Nineteen Rounds Against a YlbF Family RegulatorThe target is a YlbF family regulator from a Syntrophomonadaceae bacterium, and the binder is a small helical protein.

Target sequence: MSTNPYDNAHELSRSILQSEIFNNYLQTKKELDRKPASRDKVLEFRNRQMVVNRAHVTGEEVPADFIRQLSLDFAKLNQEKDIAAFFNAEAEFINMFNDIQEIIRQSIDKVLSE

Starting binder, our first template: MFSKEEKIDILAKVLLFMKVTGFKPEDKKEALSFIFKELGMNSEDAVSKLLDAMSKGPRTKEEFKKIVKEVLKEE

Predicted starting complex, target first:
């Protein structure tokens, strides 16, 4: 087992790419891409989602009606099987990736706060 | 009209989505509260419990489904 953080980062990346969560996400994306109408709905939703993400970063307010409509649209899109599978797989992948990053951050923070 | 099982599935998907979006807490609360109301439910306590669950640890859709079932039993 290497103690070199760069070697371990490459092994971590390989593990992520080999994971069932990542490969399911990739498969759902391929299946979605084969249906242009469904893919375009997801892209339009993503553009509106990015408006909210950008506002959060810049400190700008988002109208409550925009948030409510976005959440309703998400629920409606999840009634289409391939879109629902994609959204679920994507969220699970992002969740795993964030958790891995948090494990690293917390380990360092614990030592620095001692 | 959505069945109880359909409501649980919808809420679990919304919770997972809100967890990973990076939205501000106020926007997550607005989204969840609105969906809860659209499903014919109105419990500020239930919404608060679901928001709290969203903030804790790694959670899958199936884990969120279990939490939603528990919260909705109390309703």
């Amino acid at each position: 087992m290497s103690t070199n953080p760069y070697d371990n980062a490459h092994e971590l990346s390989r593990s992520i790419l080999q994971s069932e969560i990542f490969n399911n996400y990739l498969q759902t994306k391929k299946e979605l891409d084969r249906k242009p109408a469904s893919r375009d709905k997801v892209l339009e939703f993503r553009n509106r989602q990015m408006v909210v993400n950008r506002a959060h970063v810049t400190g700008e307010e988002v109208p409550a009606d925009f948030i409510r409509q976005l959440s309703l649209d998400f629920a409606k899109l999840n009634q289409e099987k391939d879109i629902a599978a994609f959204f679920n797989a994507e969220a699970e992948f992002i969740n795993m990736f964030n958790d891995i990053q948090e494990i690293i951050r917390q380990s360092i923070d614990k030592v620095l706060s001692e | 009209m959505f069945s109880k099982e359909e409501k649980i599935d919808i809420l679990a998907k919304v919770l997972l989505f809100m967890k990973v979006t990076g939205f501000k807490p106020e926007d997550k609360k607005e989204a969840l509260s609105f969906i809860f109301k659209e499903l014919g439910m109105n419990s500020e306590d239930a919404v608060s419990k679901l928001l709290d669950a969203m903030s804790k640890g790694p959670r899958t859709k199936e884990e969120f489904k279990k939490i939603v079932k528990e919260v909705l039993k109390e309703e």

Structures and outcomes alike are computed, not measured: each mutation is judged from a modelled complex and how convincing its interface looks.

Round 1. What Val14→Ile, Phe17→Ile and Lys24→Arg together are predicted to produce, where the target is concerned, is much weaker binding. The template stays as it was. Val14 and Phe17 sit on the binder's helix 1, where Val14 meets the target's Phe74 and Phe17 lies against the target's Phe45, Gln49 and Phe74. Lys24, in the loop that follows, rests on His56 and pairs its charge with Glu61. With all three changed, the model offers no placement we can trust, so there are no new contacts to read. One plausible factor is that Ile17 has no aromatic ring to set against those two target phenylalanines, but the three mutations can't be separated here.

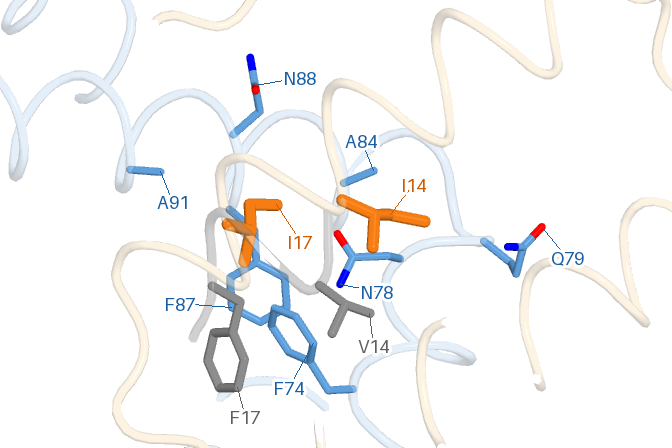
Close-up of Val14→Ile and Phe17→Ile, with the old side chains gray, the new ones orange, and target residues including Phe74, Asn78 and Ala91 blue. Throughout, dashed lines are the polar contacts of just the one model drawn; only those that persist from model to model count as bonds in the text.

Round 2. In the Asp27→Tyr variant, the interaction with the target is predicted to be severely weakened. We keep the template. Asp27 is on helix 2 of the binder, lying against the target's Ile67. Tyr swaps a small, negatively charged side chain for a large aromatic one. The model can't place this variant reliably, so we see what is lost but not what replaces it, and the contacts leave the cause open.

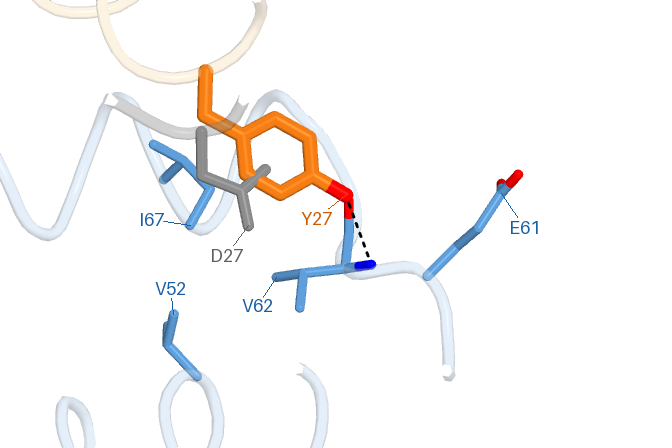
Close-up of Asp27→Tyr beside the target's Val52, Glu61, Val62 and Ile67.

Round 3. For Ile35→Val, the predicted outcome is a plain loss of affinity. The template carries on unchanged. Ile35, on helix 2, packs against the target's Ser71, and Val35 still does. Away from the mutation, the binder's Arg59 gains a salt bridge with the target's Asp99, while the binder's Pro58 lets go of that same residue. Val is slightly smaller than Ile, so it probably fills this spot less well, though the contact itself survives.

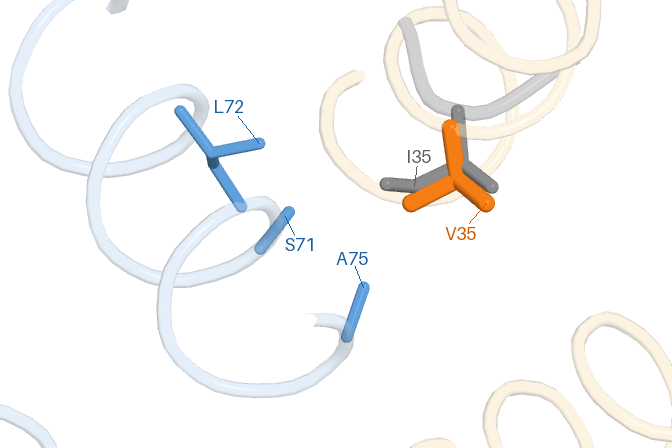
Close-up of Ile35→Val beside the target's Ser71, Leu72 and Ala75.

Round 4. What Val20→Trp is predicted to produce, where the target is concerned, is much weaker binding. The template stands. Val20 is on helix 1, tucked against the target's Ala91, Ile94 and Asn95. Trp is also largely nonpolar, but far bigger. No dependable arrangement of the two proteins comes out of the model. The likely reason is size: a spot that suits Val may have no room for Trp.

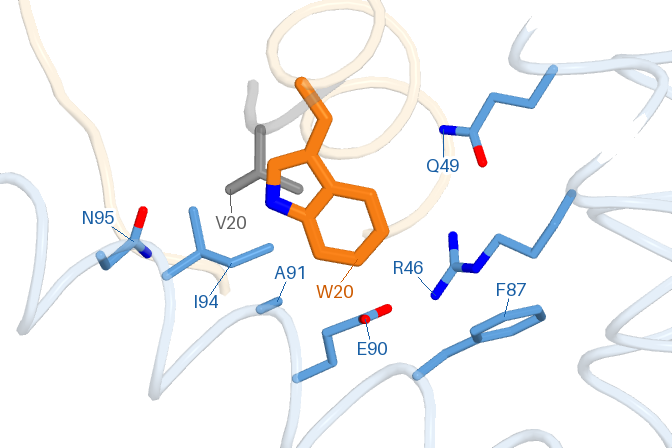
Close-up of Val20→Trp beside target residues including Ala91, Ile94 and Asn95.

Round 5. In the Glu30→Arg variant, the interaction with the target is predicted to be severely weakened. We go on with the same template. Glu30, on helix 2, lies over the target's Ala64, Ile67 and Arg68, and forms a salt bridge with Arg68. The variant's position on the target is too uncertain to interpret. Charge offers a reasonable inference: Arg30 would bring a positive group toward the target's own positive Arg68, turning attraction into repulsion.

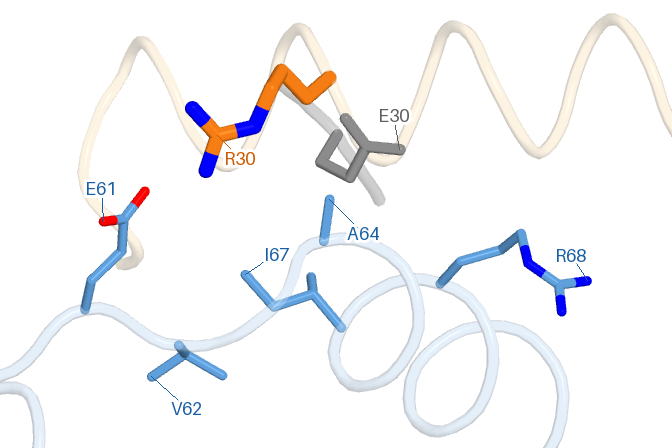
Close-up of Glu30→Arg beside the target's Glu61, Val62, Ala64, Ile67 and Arg68.

Round 6. For Lys24→Ser, Phe34→Trp and Ile35→Met combined, the predicted outcome is a large loss of affinity. The template is retained. In it, Lys24 covers the target's His56 and pairs with Glu61, Phe34 on helix 2 packs on Arg68, and Ile35 packs on Ser71. Again the modelled complex is too unsure to give new contacts. Ser24 is short and uncharged, so it can't form the salt bridge with Glu61, which may contribute. How much each mutation matters remains unknown.

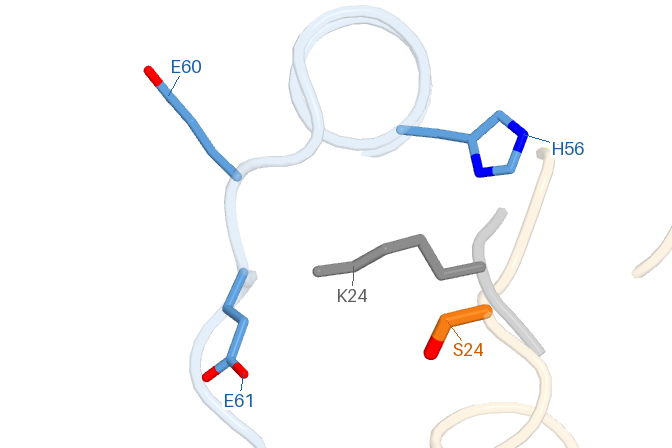
Close-up of Lys24→Ser beside the target's His56, Glu60 and Glu61.

Round 7. What Phe34→Gly is predicted to produce, where the target is concerned, is plainly weaker binding. The template remains. Phe34 packs on the target's Arg68, and Gly34, with no side chain to offer, leaves only a trace of that contact. The binder also settles differently. Its Phe17 picks up the target's Leu70 and Ser71 but drops Gln49, and its Phe23 reaches Ile67, while Val14 loses Phe74 and Val20 loses Ala91. It seems likely that removing the bulky ring helps unsettle the fit.

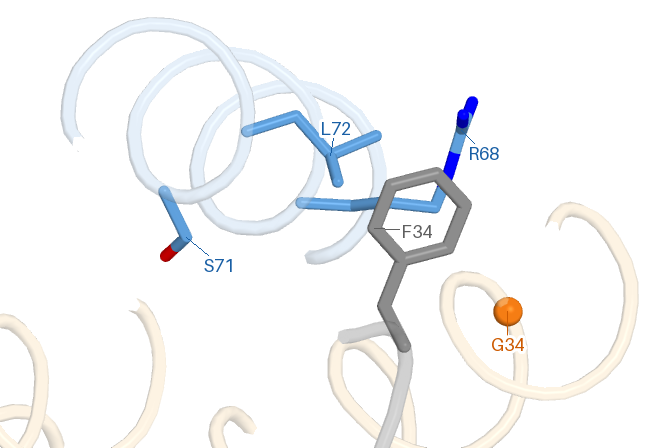
Close-up of Phe34→Gly beside the target's Arg68, Ser71 and Leu72.

Round 8. In the variant carrying Leu16→Met, Phe23→Glu and Pro58→Glu, the interaction with the target is predicted to be severely weakened. The template doesn't change. Leu16 on helix 1 packs on the target's Ala91; Phe23, in the loop after it, sits among Gln49, Val52, Asn53 and Leu70; Pro58, in the loop ahead of helix 4, touches Asp99. The model finds no credible pose for the triple variant. Glu23 would put a negative charge where an aromatic ring met Val52 and Leu70, a likely penalty, but the other two mutations may share the blame.

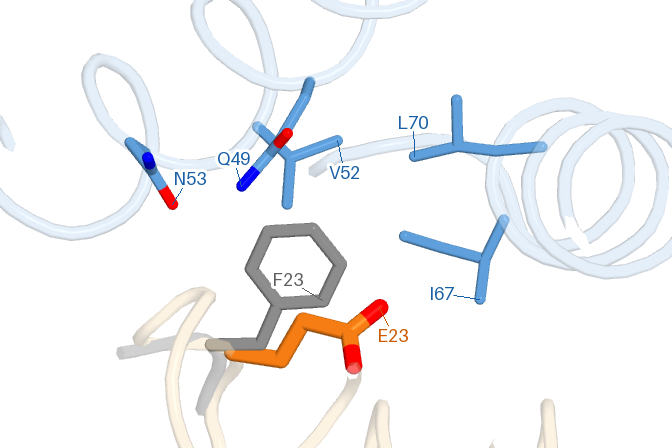
Close-up of Phe23→Glu, the variant laid onto the earlier design's pose, beside the target's Gln49, Val52, Asn53, Ile67 and Leu70.

Round 9. For Phe34→Val, the predicted outcome is a large loss of affinity. We hold on to the template. Val34 still packs on the target's Arg68, yet the pose moves. The binder's Lys13 now touches Ala75 and hydrogen-bonds to the backbone of Asn78, and Val14 trades Phe74 for Ser71. Phe17 and Phe23 both lose Gln49. Lost bulk can't be the whole story, because Gly takes away more at this position and is predicted to fall less. The contacts don't settle why.

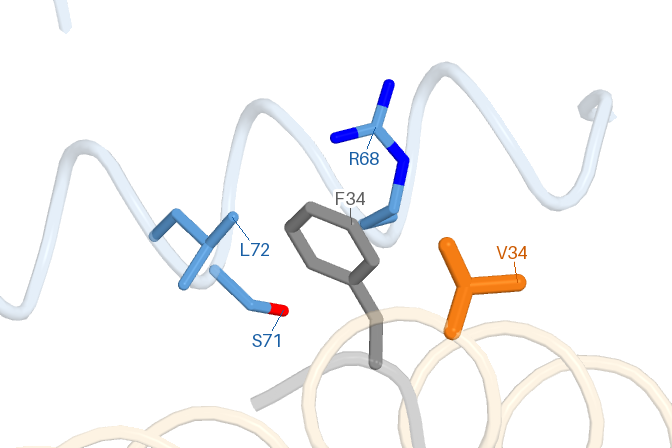
Close-up of Phe34→Val beside the target's Arg68, Ser71 and Leu72.

Round 10. What Phe17→Trp is predicted to produce, where the target is concerned, is tighter binding. This variant becomes the template. Phe17 lay against the target's Phe45, Gln49 and Phe74. Trp17 keeps both phenylalanines, adds Leu70 and Ser71, and forms a hydrogen bond to Gln49. The inference is simple: Trp keeps the aromatic character, covers more surface, and can hydrogen-bond where the side chain of Phe can't.

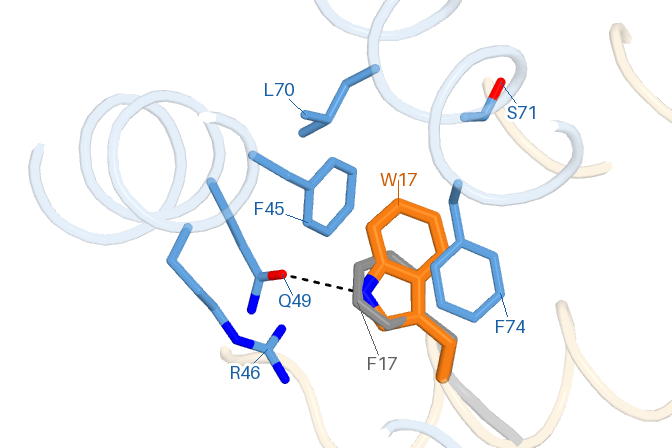
Close-up of Phe17→Trp beside the target's Phe45, Arg46, Gln49, Leu70, Ser71 and Phe74.

Round 11. In the variant with Glu30→Arg, Phe34→Tyr and Ile35→Leu, the interaction with the target is predicted to be severely weakened. The Trp17 template stays. This time the contacts can be read. Arg30 still packs on the target's Ile67 and hydrogen-bonds to the backbone of Val62, but the salt bridge with Arg68 is gone. Tyr34 covers Ala64, Ile67 and Arg68. Leu35 leaves Ser71 and only grazes Leu72 and Ala75. Elsewhere, the binder's Trp17 swaps Ser71 for packing on Gln49, Glu38 reaches Leu72, and Lys24 loses its salt bridge with Glu61. Losing the opposite charge beside Arg68 probably hurts, though three mutations arrive together.

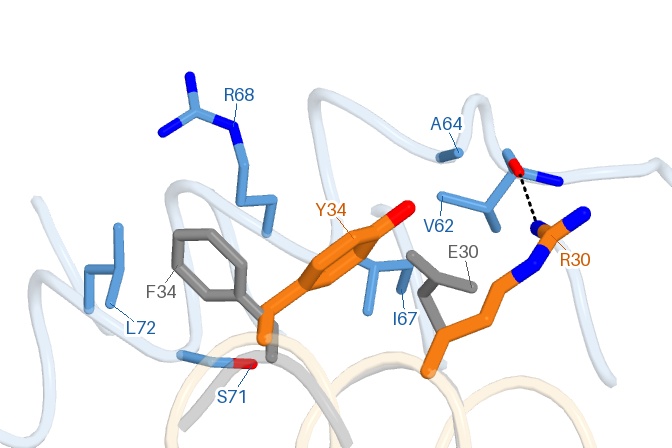
Close-up of Glu30→Arg and Phe34→Tyr beside target residues including Val62, Ala64, Ile67 and Arg68.

Round 12. For Lys13→Arg, the predicted outcome is a gain of affinity. Arg13 joins Trp17 in the template. Position 13 is on helix 1, and both Lys and Arg pack on the target's Asn78. The new contacts appear elsewhere: the binder's Leu16 touches Asn88, while Lys19 and Arg59 pack on Asn95. The mutation keeps the positive charge on a somewhat larger side chain, but its own contact is unchanged, so the source of the gain isn't clear.

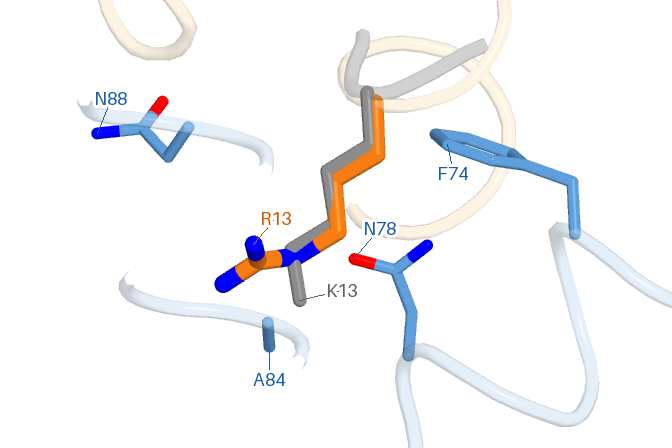
Close-up of Lys13→Arg beside the target's Phe74, Asn78, Ala84 and Asn88.

Round 13. What Thr21→Ser, Glu26→Lys and Lys73→Ala together are predicted to produce, where the target is concerned, is tighter binding. All three enter the template. Thr21, on helix 1, only brushed the target's Gln49 and Asn53; at Ser21, the binder's backbone hydrogen-bonds to Asn53. Glu26, on helix 2, had no steady contact, whereas Lys26 forms a salt bridge with the target's Glu61. Position 73, on helix 4, has no steady contact before or after. Some packing goes: Leu16 from Asn88, Lys19 from Asn95, and Phe23 from Asn53. Opposite charges at Lys26 and Glu61 are a likely help, but nothing here isolates that mutation from its companions.

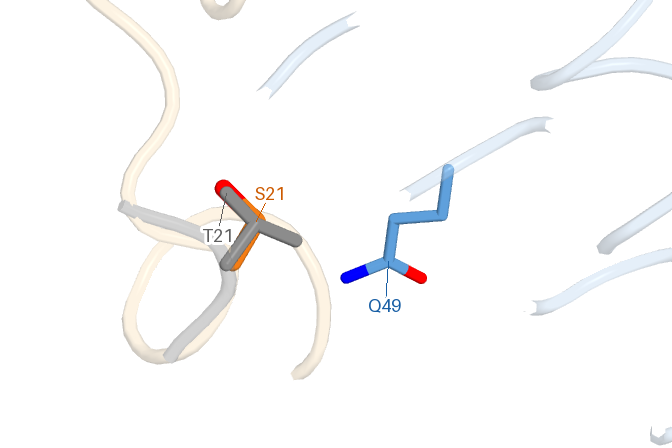
Close-up of Thr21→Ser beside the target's Gln49.

Round 14. In the Ile35→Val variant, now on the updated template, the interaction with the target is predicted to be plainly weakened. The template holds. Ile35 packs on the target's Ser71, and Val35 barely reaches it. The smaller side chain is again the likely reason, and the result agrees with the same mutation on the starting binder.

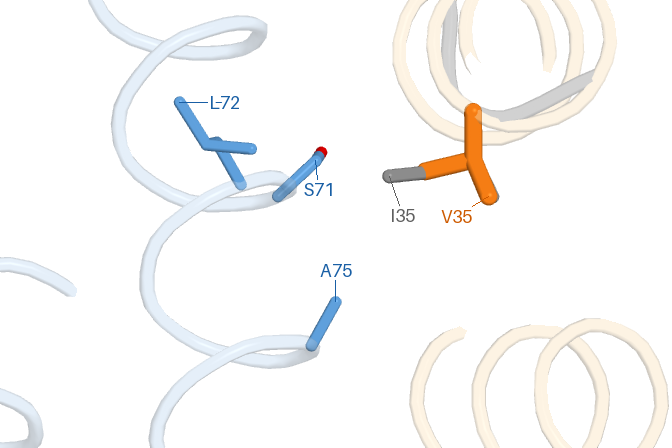
Close-up of Ile35→Val beside the target's Ser71, Leu72 and Ala75.

Round 15. For Leu16→Tyr, Phe34→Glu and Arg59→Lys combined, the predicted outcome is a large loss of affinity. The template is kept. At the mutated positions little looks broken. Tyr16 keeps the target's Ala91 and adds packing and a hydrogen bond to Glu92. Glu34 still packs on Arg68, and the backbone at Lys59 still hydrogen-bonds to Asn95. The losses are elsewhere: Ser21 gives up its backbone hydrogen bond to Asn53, and Phe23 comes away from Gln49 and Val52. The contacts don't show which mutation causes this.

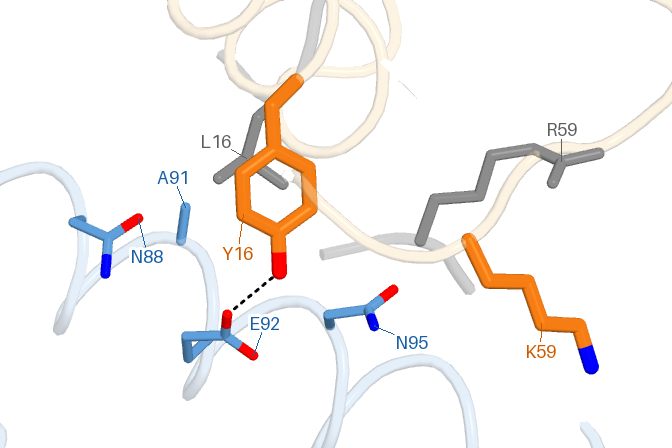
Close-up of Leu16→Tyr and Arg59→Lys beside the target's Asn88, Ala91, Glu92 and Asn95.

Round 16. What Phe23→Tyr is predicted to produce, where the target is concerned, is plainly weaker binding. We stay with the template. Phe23 packs on the target's Gln49, Val52 and Leu70; Tyr23 keeps only Val52. The binder's Trp17 also loses its hydrogen bond to Gln49, and Ser21 its backbone hydrogen bond to Asn53. Tyr is Phe plus a polar hydroxyl, which probably sits poorly in this largely nonpolar spot.

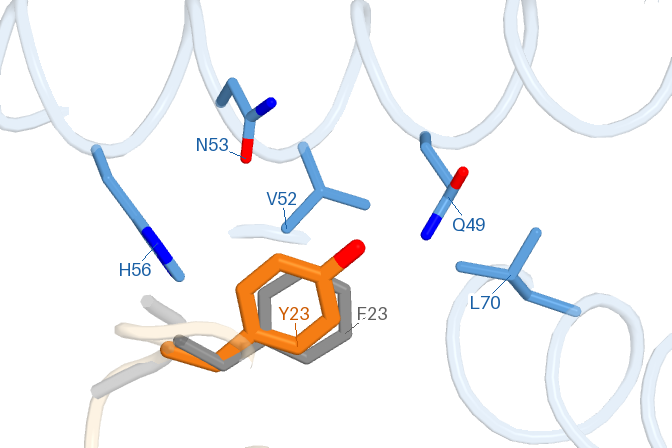
Close-up of Phe23→Tyr beside the target's Gln49, Val52, Asn53, His56 and Leu70.

Round 17. In the Arg59→Lys variant, the interaction with the target is predicted to be about as strong as before. The template doesn't move. Position 59 is in the loop ahead of helix 4, and its backbone hydrogen bond to the target's Asn95 is present with either residue. Lys59 also packs on Asn95 and forms a salt bridge with Asp99, yet no advantage is predicted. Both side chains are positively charged, which may be why the swap is tolerated.

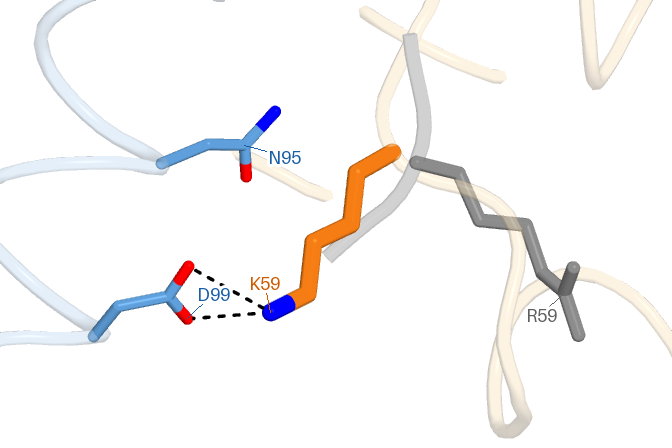
Close-up of Arg59→Lys beside the target's Asn95 and Asp99.

Round 18. For Asp27→Tyr, tried now on the updated template, the predicted outcome is essentially no change in affinity. The template keeps Asp27. Tyr27 holds on to the target's Ile67, adds Val52 and Val62, and hydrogen-bonds to Glu61 and to the backbone of Val62. The binder's Leu16 touches Asn88, Lys19 touches Asn95 and Phe23 touches Asn53. On the starting binder this same mutation was predicted to be very damaging. The surroundings evidently matter, but the contacts don't say which earlier change makes the difference, or why the added ones bring no gain.

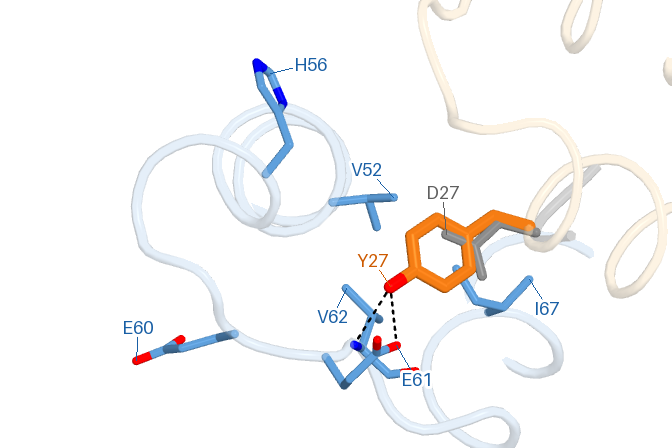
Close-up of Asp27→Tyr beside target residues including Val52, Glu61, Val62 and Ile67.

Round 19. What Val14→Leu is predicted to produce, where the target is concerned, is practically unaltered binding. The template is left alone. Val14 packs on the target's Phe74, while Leu14 makes only light contact with Phe74 and Ser71. The binder's Trp17 packs on Gln49, and Ser21 exchanges its backbone hydrogen bond to Asn53 for a hydrogen bond to Gln49. Both Val and Leu are nonpolar and similar in size, which probably explains the tolerance.

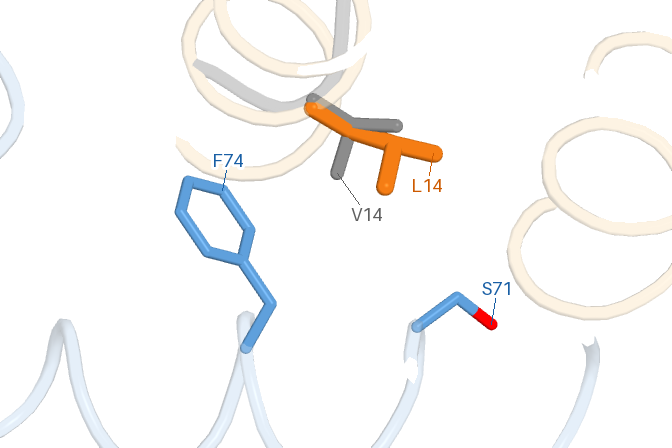
Close-up of Val14→Leu beside the target's Ser71 and Phe74.

The best design overall is therefore the template from round 13, carrying Lys13→Arg, Phe17→Trp, Thr21→Ser, Glu26→Lys and Lys73→Ala. It is predicted to bind far better than the starting binder.

Best design: MFSKEEKIDILARVLLWMKVSGFKPKDKKEALSFIFKELGMNSEDAVSKLLDAMSKGPRTKEEFKKIVKEVLAEE

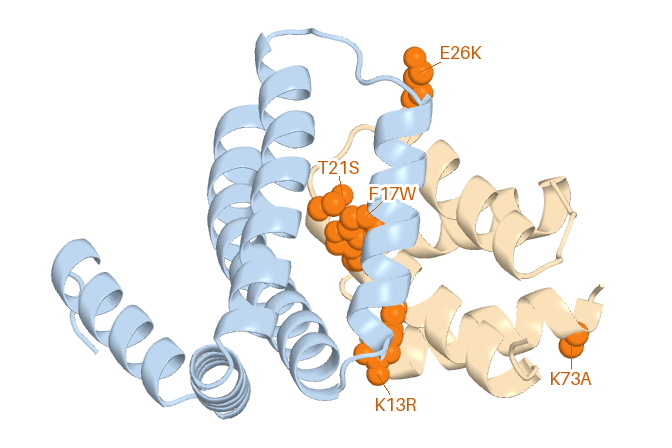
The whole final complex, with the target pale blue, the binder pale orange, and the side chains that differ from the start shown as orange spheres.

So what does this target want from a binder? The predictions favor a helix 1 that presents nonpolar side chains to the target's Phe45, Leu70, Phe74, Ala91 and Ile94. Position 17 carries much of this and favors a large aromatic, Trp above Phe. Position 20 favors compact Val over Trp, and position 14 accepts Val or Leu. Position 13 favors Arg over Lys, for reasons the contacts leave unclear. In the loop after helix 1, position 23 favors Phe; even the added hydroxyl of Tyr is predicted to cost affinity.

On helix 2, position 30 favors a negative side chain facing the target's Arg68, and Arg there is best avoided. Position 34 favors Phe: Gly and Val are each predicted to lose on their own, while Trp, Tyr and Glu were tried only in losing combinations. Position 35 favors Ile over Val on both templates; Leu and Met likewise appear only in losing combinations. Lys26 opposite the target's Glu61 looks useful, but it came with two other mutations. Position 59 accepts Arg or Lys, and position 27 depends on the rest of the binder.

Two cautions apply to any next design. Added contacts don't guarantee a better prediction, as Lys59 and Tyr27 show. And a mutation judged on one template may deserve a second look on another.